How can a small protein hold on to a surface that mixes charged, oily and nearly bare chemistry? This site on an archaeal pyruvate synthase sets lysines and hydrophobic side chains beside a glycine-rich loop that offers mostly backbone. The binder is a helical miniprotein of 63 residues. All structures and outcomes described here are computed predictions, and none has been measured.

The target, possibly a single domain of the enzyme: MHMEICWHGRGGQGVVTANEILAETAIAAGMYVKAFPEFGPERMGAPIRGFTRIADTPIRVHSQVYEPDVVIIMDGTLVGKVDVTRGIKKDSVILANYTGTPKELQDALMTDVQCHTLDANRIAIDEIGKPMVNTVMLGALIKCVDIVPYDQLEDQITNKFTGKLSDKVIVKNLSALKRGYKEVQ

The starting binder and first incumbent, or best design so far: GEEDELEALEAMFVAKEYLALAKAYWEEKGKISKEELEELIEEVRKSPNMVELAYELFQRLKQ

Backbone model:
Amino acid sequence: MHMEICWHGRGGQGVVTANEILAETAIAAGMYVKAFPEFGPERMGAPIRGFTRIADTPIRVHSQVYEPDVVIIMDGTLVGKVDVTRGIKKDSVILANYTGTPKELQDALMTDVQCHTLDANRIAIDEIGKPMVNTVMLGALIKCVDIVPYDQLEDQITNKFTGKLSDKVIVKNLSALKRGYKEVQ
Amino acid sequence: GEEDELEALEAMFVAKEYLALAKAYWEEKGKISKEELEELIEEVRKSPNMVELAYELFQRLKQ
């Protein structure tokens, strides 16, 4: 298995943290991973990218991802503002925090590539109380793309925040994860 | 309270972005040891002012 992921988000939306959680989970599952941000804007709210490479053999490539297998759009406001489709292939998958349907996203991006959508802001507000969408998007991701087992991702999130957050806040993040998994279209 | 925890989590997201940039500049310029970088990053992570300290570390290593 070899997979390249491109994340699109804005500064402060937890792209780096989501990328880390996915990478750590994949490493624990016995895979090789490179996860890194793109050099970009140095201020909050500006568009940023993240990159993940996951493989069952050692990874020697260190460049940014030019032809992603998976594109993750953390913020629907980037649709029409940034070329999120750059380098996508006909068998790529696009997952977006987007209030429209997959067909509406395809139309907005002018692509026939497989799209998945969910209103991750609403899920995060409902479950956590703030639009902290990174765990919601992780749940949706592993529903749409077979990367790591769901229960291993739950364990990784729990382990990462144990001792840093109360059990109540951790449970809220896990509830957001579950809803992302269940509700993605 | 819980609101304070959520604000701290948001701050952690921002701080990690500045720390990732700081690490990228450190890899380019290499002016301090890896061990010293790791200690500075850990000091930032423990701080109640982690965003400000992460930004300052990023700016220091950018130079």

Which way does binding move with Glu17→Phe? In the binder's first helix, Glu17 touches target Gly11 and Val16 and hydrogen-bonds to the backbone of Gly12. Predicted binding deteriorates sharply, and no reliable complex emerges. A bulky ring that cannot accept that hydrogen bond probably suits the loop poorly.

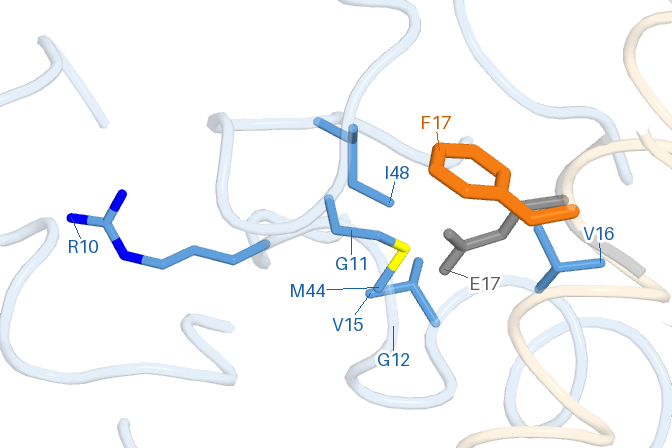
Glu17→Phe overlaid on the earlier pose, with the old side chain gray, the new one orange and target residues, including Gly11, Gly12 and Val16, blue. The close-ups each come from a single predicted structure, whose polar contacts are dashed; the text goes by what most predictions agree on, which may be fewer bonds.

If only improvements are worth making, does Glu10→Gln qualify? Binder Glu10 lies against target Met132 and forms a salt bridge with Lys130. The variant does not qualify, as predicted binding is flat. Glutamine only grazes both residues, which suggests that this salt bridge is dispensable.

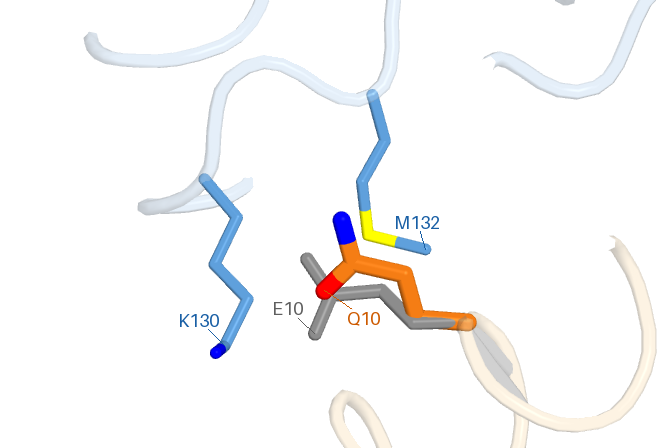
Glu10→Gln beside target Lys130 and Met132.

Could Glu10→Val weaken the interaction? The incumbent still has its glutamate against target Lys130 and Met132. Replacing it with valine is predicted to weaken binding, and the binder's placement becomes uncertain. Since neutral glutamine is tolerated, the cause may be valine's short, branched shape or its poorer fit to a helix.

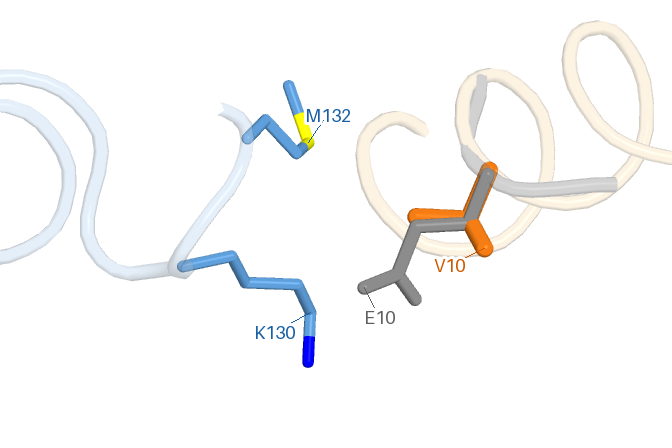
Glu10→Val with target Lys130 and Met132.

After Leu9→Met, how well does the binder bind? Its Leu9 rests on a hydrophobic patch of target Met132, Phe161 and Leu165. The variant is expected to bind about as well as before and is not kept. Methionine retains Met132 and Leu165 but loses Phe161, so another oily side chain seems adequate here.

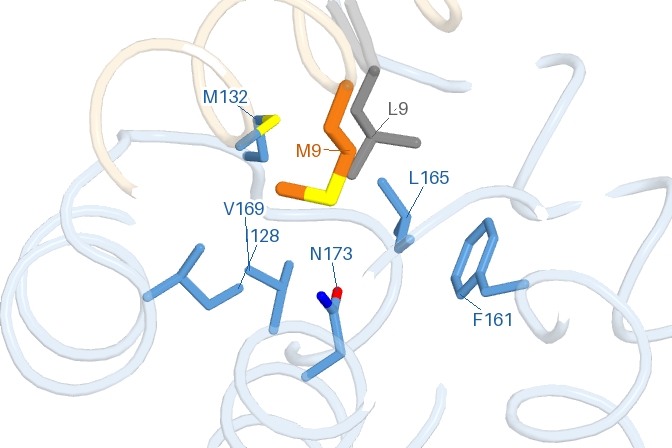
Leu9→Met among target Met132, Phe161 and Leu165.

Suppose Phe13→Ile is introduced: is binding predicted to drop? Binder Phe13 contacts target Gly14, Thr17, Met132 and Asn134. Binding is predicted to stay level, so the incumbent stands. Isoleucine reaches only Thr17 and Met132, but new packing of binder Lys16 against target Val16 and Glu20 may compensate.

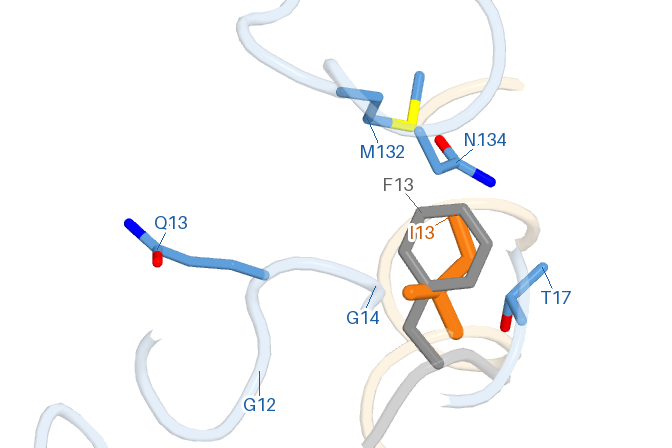
Phe13→Ile near target Gly14, Thr17, Met132 and Asn134.

In which direction does Glu17→Leu + Lys62→Ser shift binding? Binder Glu17 engages the target's glycine-rich loop, while Lys62, in the binder's third helix, pairs with target Glu42. Modelled binding deteriorates greatly, leaving no trustworthy arrangement to inspect. Leucine's inability to hydrogen-bond to the loop is a plausible cause, although the two substitutions cannot be separated.

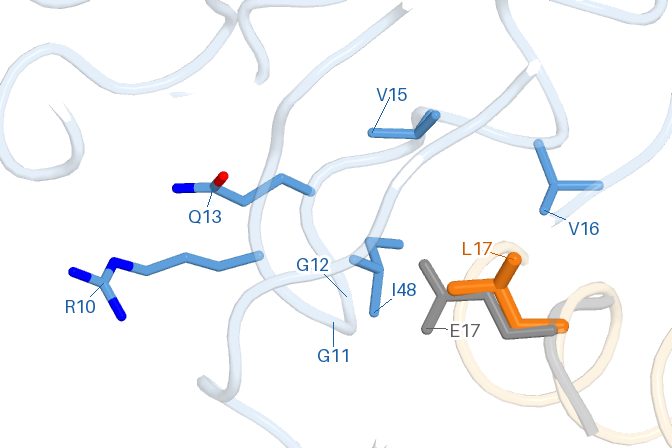
Glu17→Leu superimposed on the earlier pose, near target Gly11, Gly12 and Val16.

Would Phe13→Tyr earn a place on a budget reserved for improvements? The binder's phenylalanine sits against target Gly14, Thr17, Met132 and Asn134. The variant qualifies: predicted binding goes up, and it becomes the incumbent. Tyrosine keeps those contacts and adds a hydrogen bond to Asn134. The gain probably comes from placing a hydroxyl near a polar partner while preserving the ring's packing.

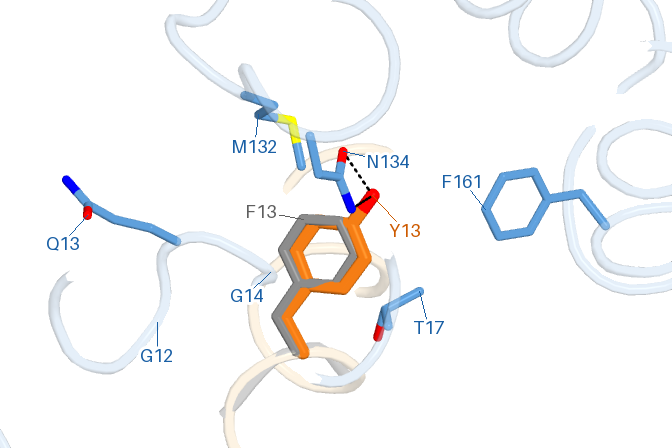
Phe13→Tyr with target Gly14, Thr17, Met132 and Asn134.

Might Glu2→Lys loosen the complex? Near the start of the binder's first helix, Glu2 forms salt bridges with target Lys168 and Lys172. The prediction is much weaker binding, with no dependable docking. Reversing the charge likely turns attraction to those lysines into repulsion.

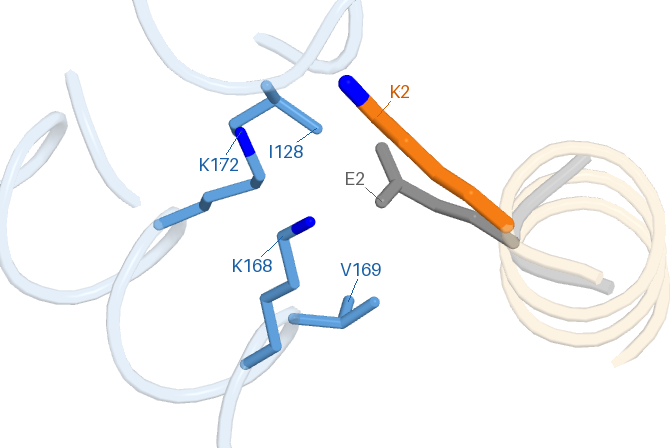
Glu2→Lys beside target Lys168 and Lys172.

How well does the binder hold after Leu9→Asp? Its leucine nestles among target Met132, Phe161 and Leu165. It is expected to bind far less well, and its position cannot be assigned with confidence. Unlike leucine or methionine, aspartate presumably pays heavily for shedding water against an oily patch.

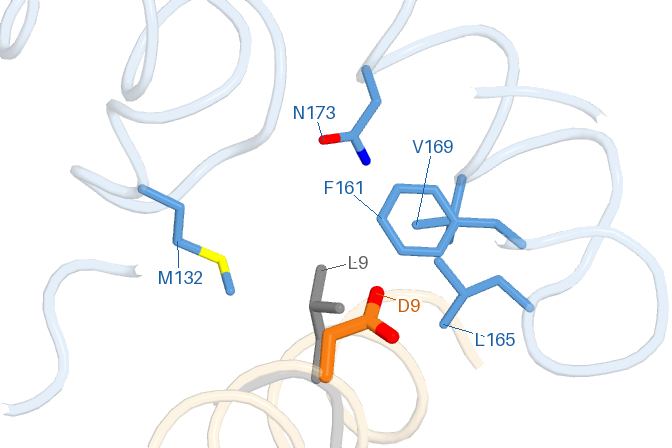
Leu9→Asp overlaid on the earlier pose, facing target Met132, Phe161 and Leu165.

Assuming Glu17→Lys is made, does predicted binding fall? The binder's glutamate hydrogen-bonds to the backbone of target Gly12 and touches Gly11 and Val16. Binding is predicted to fall steeply, and no convincing complex forms. Backbone NH groups favor hydrogen-bond acceptors, so a long, positively charged donor is probably a mismatch.

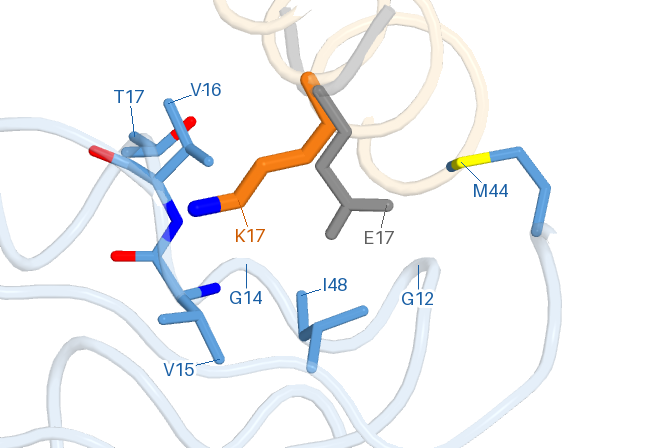
Glu17→Lys placed on the earlier pose, with target Gly12, Gly14, Val15 and Val16.

What change, if any, follows Glu17→Asn? The binder again gives up the glutamate that meets target Gly11, Gly12 and Val16. Computed binding deteriorates severely, with the geometry left unresolved. Asparagine is small and can form hydrogen bonds, so polarity alone appears insufficient, and the lost negative charge may matter.

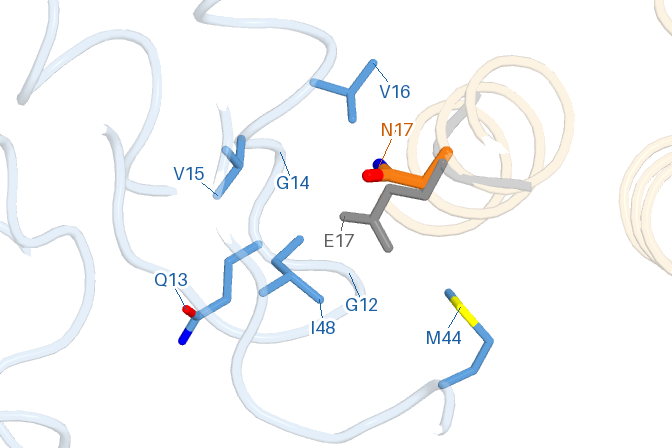
Glu17→Asn laid over the earlier pose, beside target Gly12 through Val16.

Does Glu2→Asp + Glu28→Val make the cut as an improvement? Binder Glu2 pairs with target Lys168 and Lys172, while Glu28, far along the same helix, touches target Phe39. Predicted binding is flat, so neither substitution is carried forward. Aspartate preserves both salt bridges and valine still meets Phe39, which may explain why so little changes.

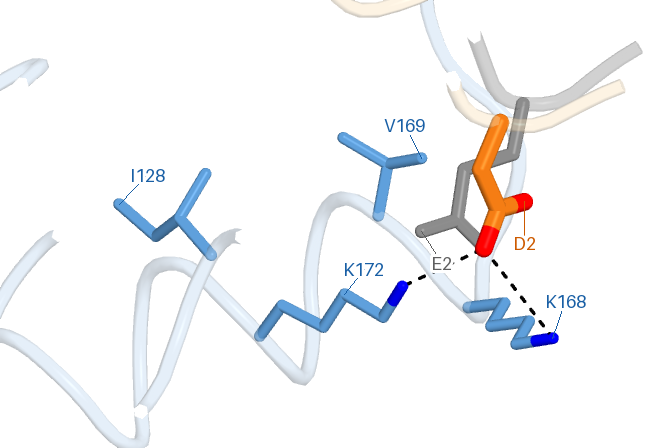
Glu2→Asp near target Lys168 and Lys172.

Could Glu17→Asp weaken the interaction? In the incumbent, Glu17 contacts target Gly11 and Val16 and bonds to the Gly12 backbone. Weakening is unlikely: binding is predicted to strengthen, and Asp17 joins Tyr13 in the new incumbent.

Aspartate hydrogen-bonds to the backbone of target Gly12, Gln13, Gly14, Val15 and Val16. Being one carbon shorter apparently lets it seat the same charge within the loop, much as glycine-rich loops often cradle phosphate. The poor result with similarly sized asparagine supports a role for charge. Elsewhere, binder Val14 gains contact with target Gly12, and binder Tyr18 with Gly11, although Tyr13 loses its hydrogen bond to target Asn134.

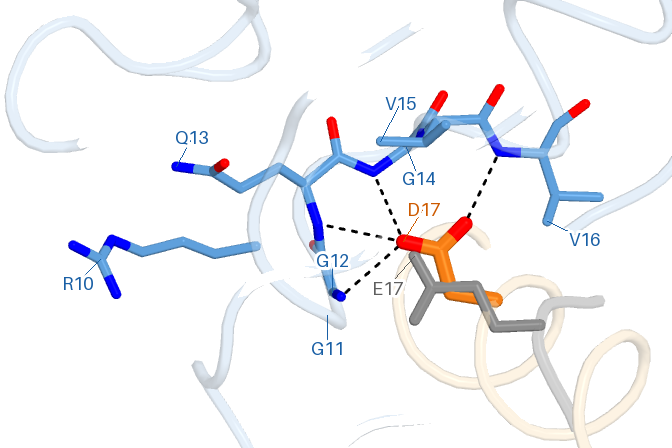
Glu17→Asp with the target stretch from Arg10 to Val16.

After Val14→Ile + Tyr55→Lys, how does binding compare? Binder Val14 touches target Gly12. Tyr55, in the binder's third helix, leans on target Arg43 and Met44 and hydrogen-bonds to the backbone of Glu42 and Met44. The variant is expected to bind far better, and both substitutions enter the incumbent.

Ile14 still touches Gly12, whereas Lys55 makes no lasting contact with the target. These contacts do not explain so large a gain. Isoleucine might fill space better, or removing tyrosine might let the binder settle differently, but neither substitution is tested alone.

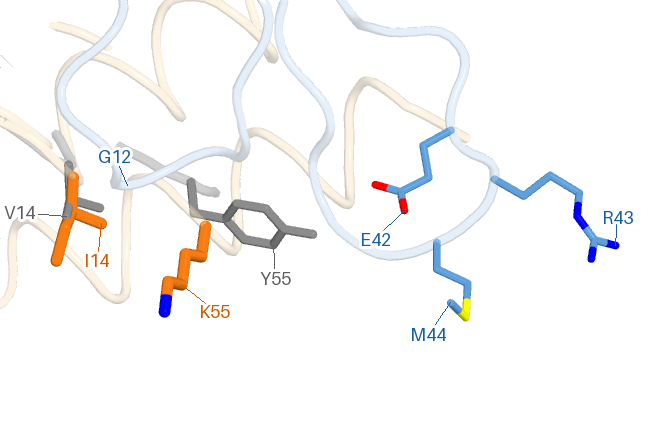
Val14→Ile + Tyr55→Lys with target Gly12, Glu42, Arg43 and Met44.

If Leu21→Arg is introduced, is binding predicted to drop? In the binder's first helix, Leu21 fits against target Phe39, Ala46 and Ile48. A large drop is predicted, and the incumbent stays. Arginine keeps Phe39, reaches target Glu42 and bonds to the backbone of Gly40 and Pro41, but leaves Ala46 and Ile48. Binder Ile14 and Asp17 also lose packing against the glycine-rich loop. The new polar contacts probably cannot repay the lost fit.

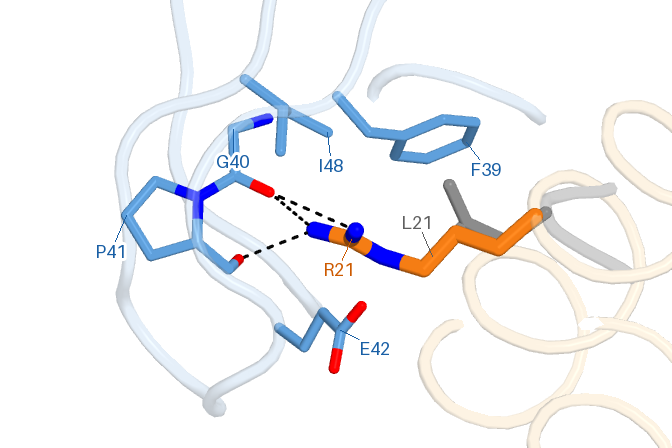
Leu21→Arg with the old binder laid onto the new pose, near target Phe39, Gly40, Pro41, Glu42 and Ile48.

Which design comes out best overall? It carries Phe13→Tyr + Val14→Ile + Glu17→Asp + Tyr55→Lys. It is predicted to bind far better than the starting binder, with a confidently modelled interface.

Its sequence: GEEDELEALEAMYIAKDYLALAKAYWEEKGKISKEELEELIEEVRKSPNMVELAKELFQRLKQ

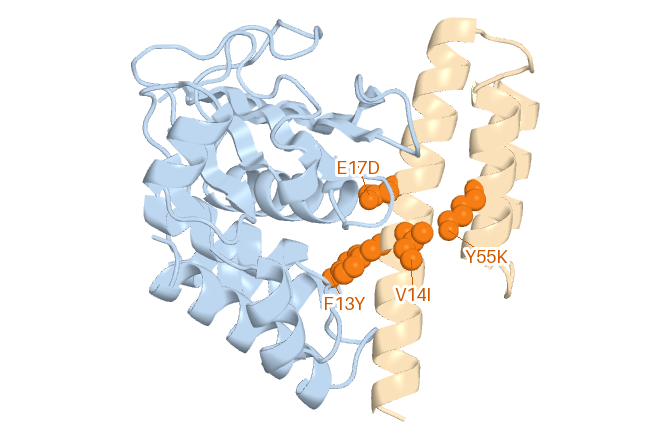
The whole final complex, with the target pale blue, the binder pale orange and side chains that differ from the start as orange spheres.

What, then, does this target want from a binder? The predictions favor an interface carried by the first helix, with a short acid, Asp17, in the target's glycine-rich loop. They favor hydrophobic residues on either side: leucine or methionine at binder position 9 against target Met132 and Leu165, and leucine at position 21 against Phe39, Ala46 and Ile48. Tyrosine is the best residue tried at binder position 13, and position 2 calls for an acid facing target Lys168 and Lys172. Binder Ile14 and Lys55 are supported only as a pair, while position 10 accepts glutamate or glutamine.

The predictions argue against a neutral or positive residue at binder position 17, aspartate at 9, arginine at 21, lysine at 2 and valine at 10. They favor matching each side chain to its patch, with acids for the loop backbone and the lysine pair, and oily groups for the oily surfaces.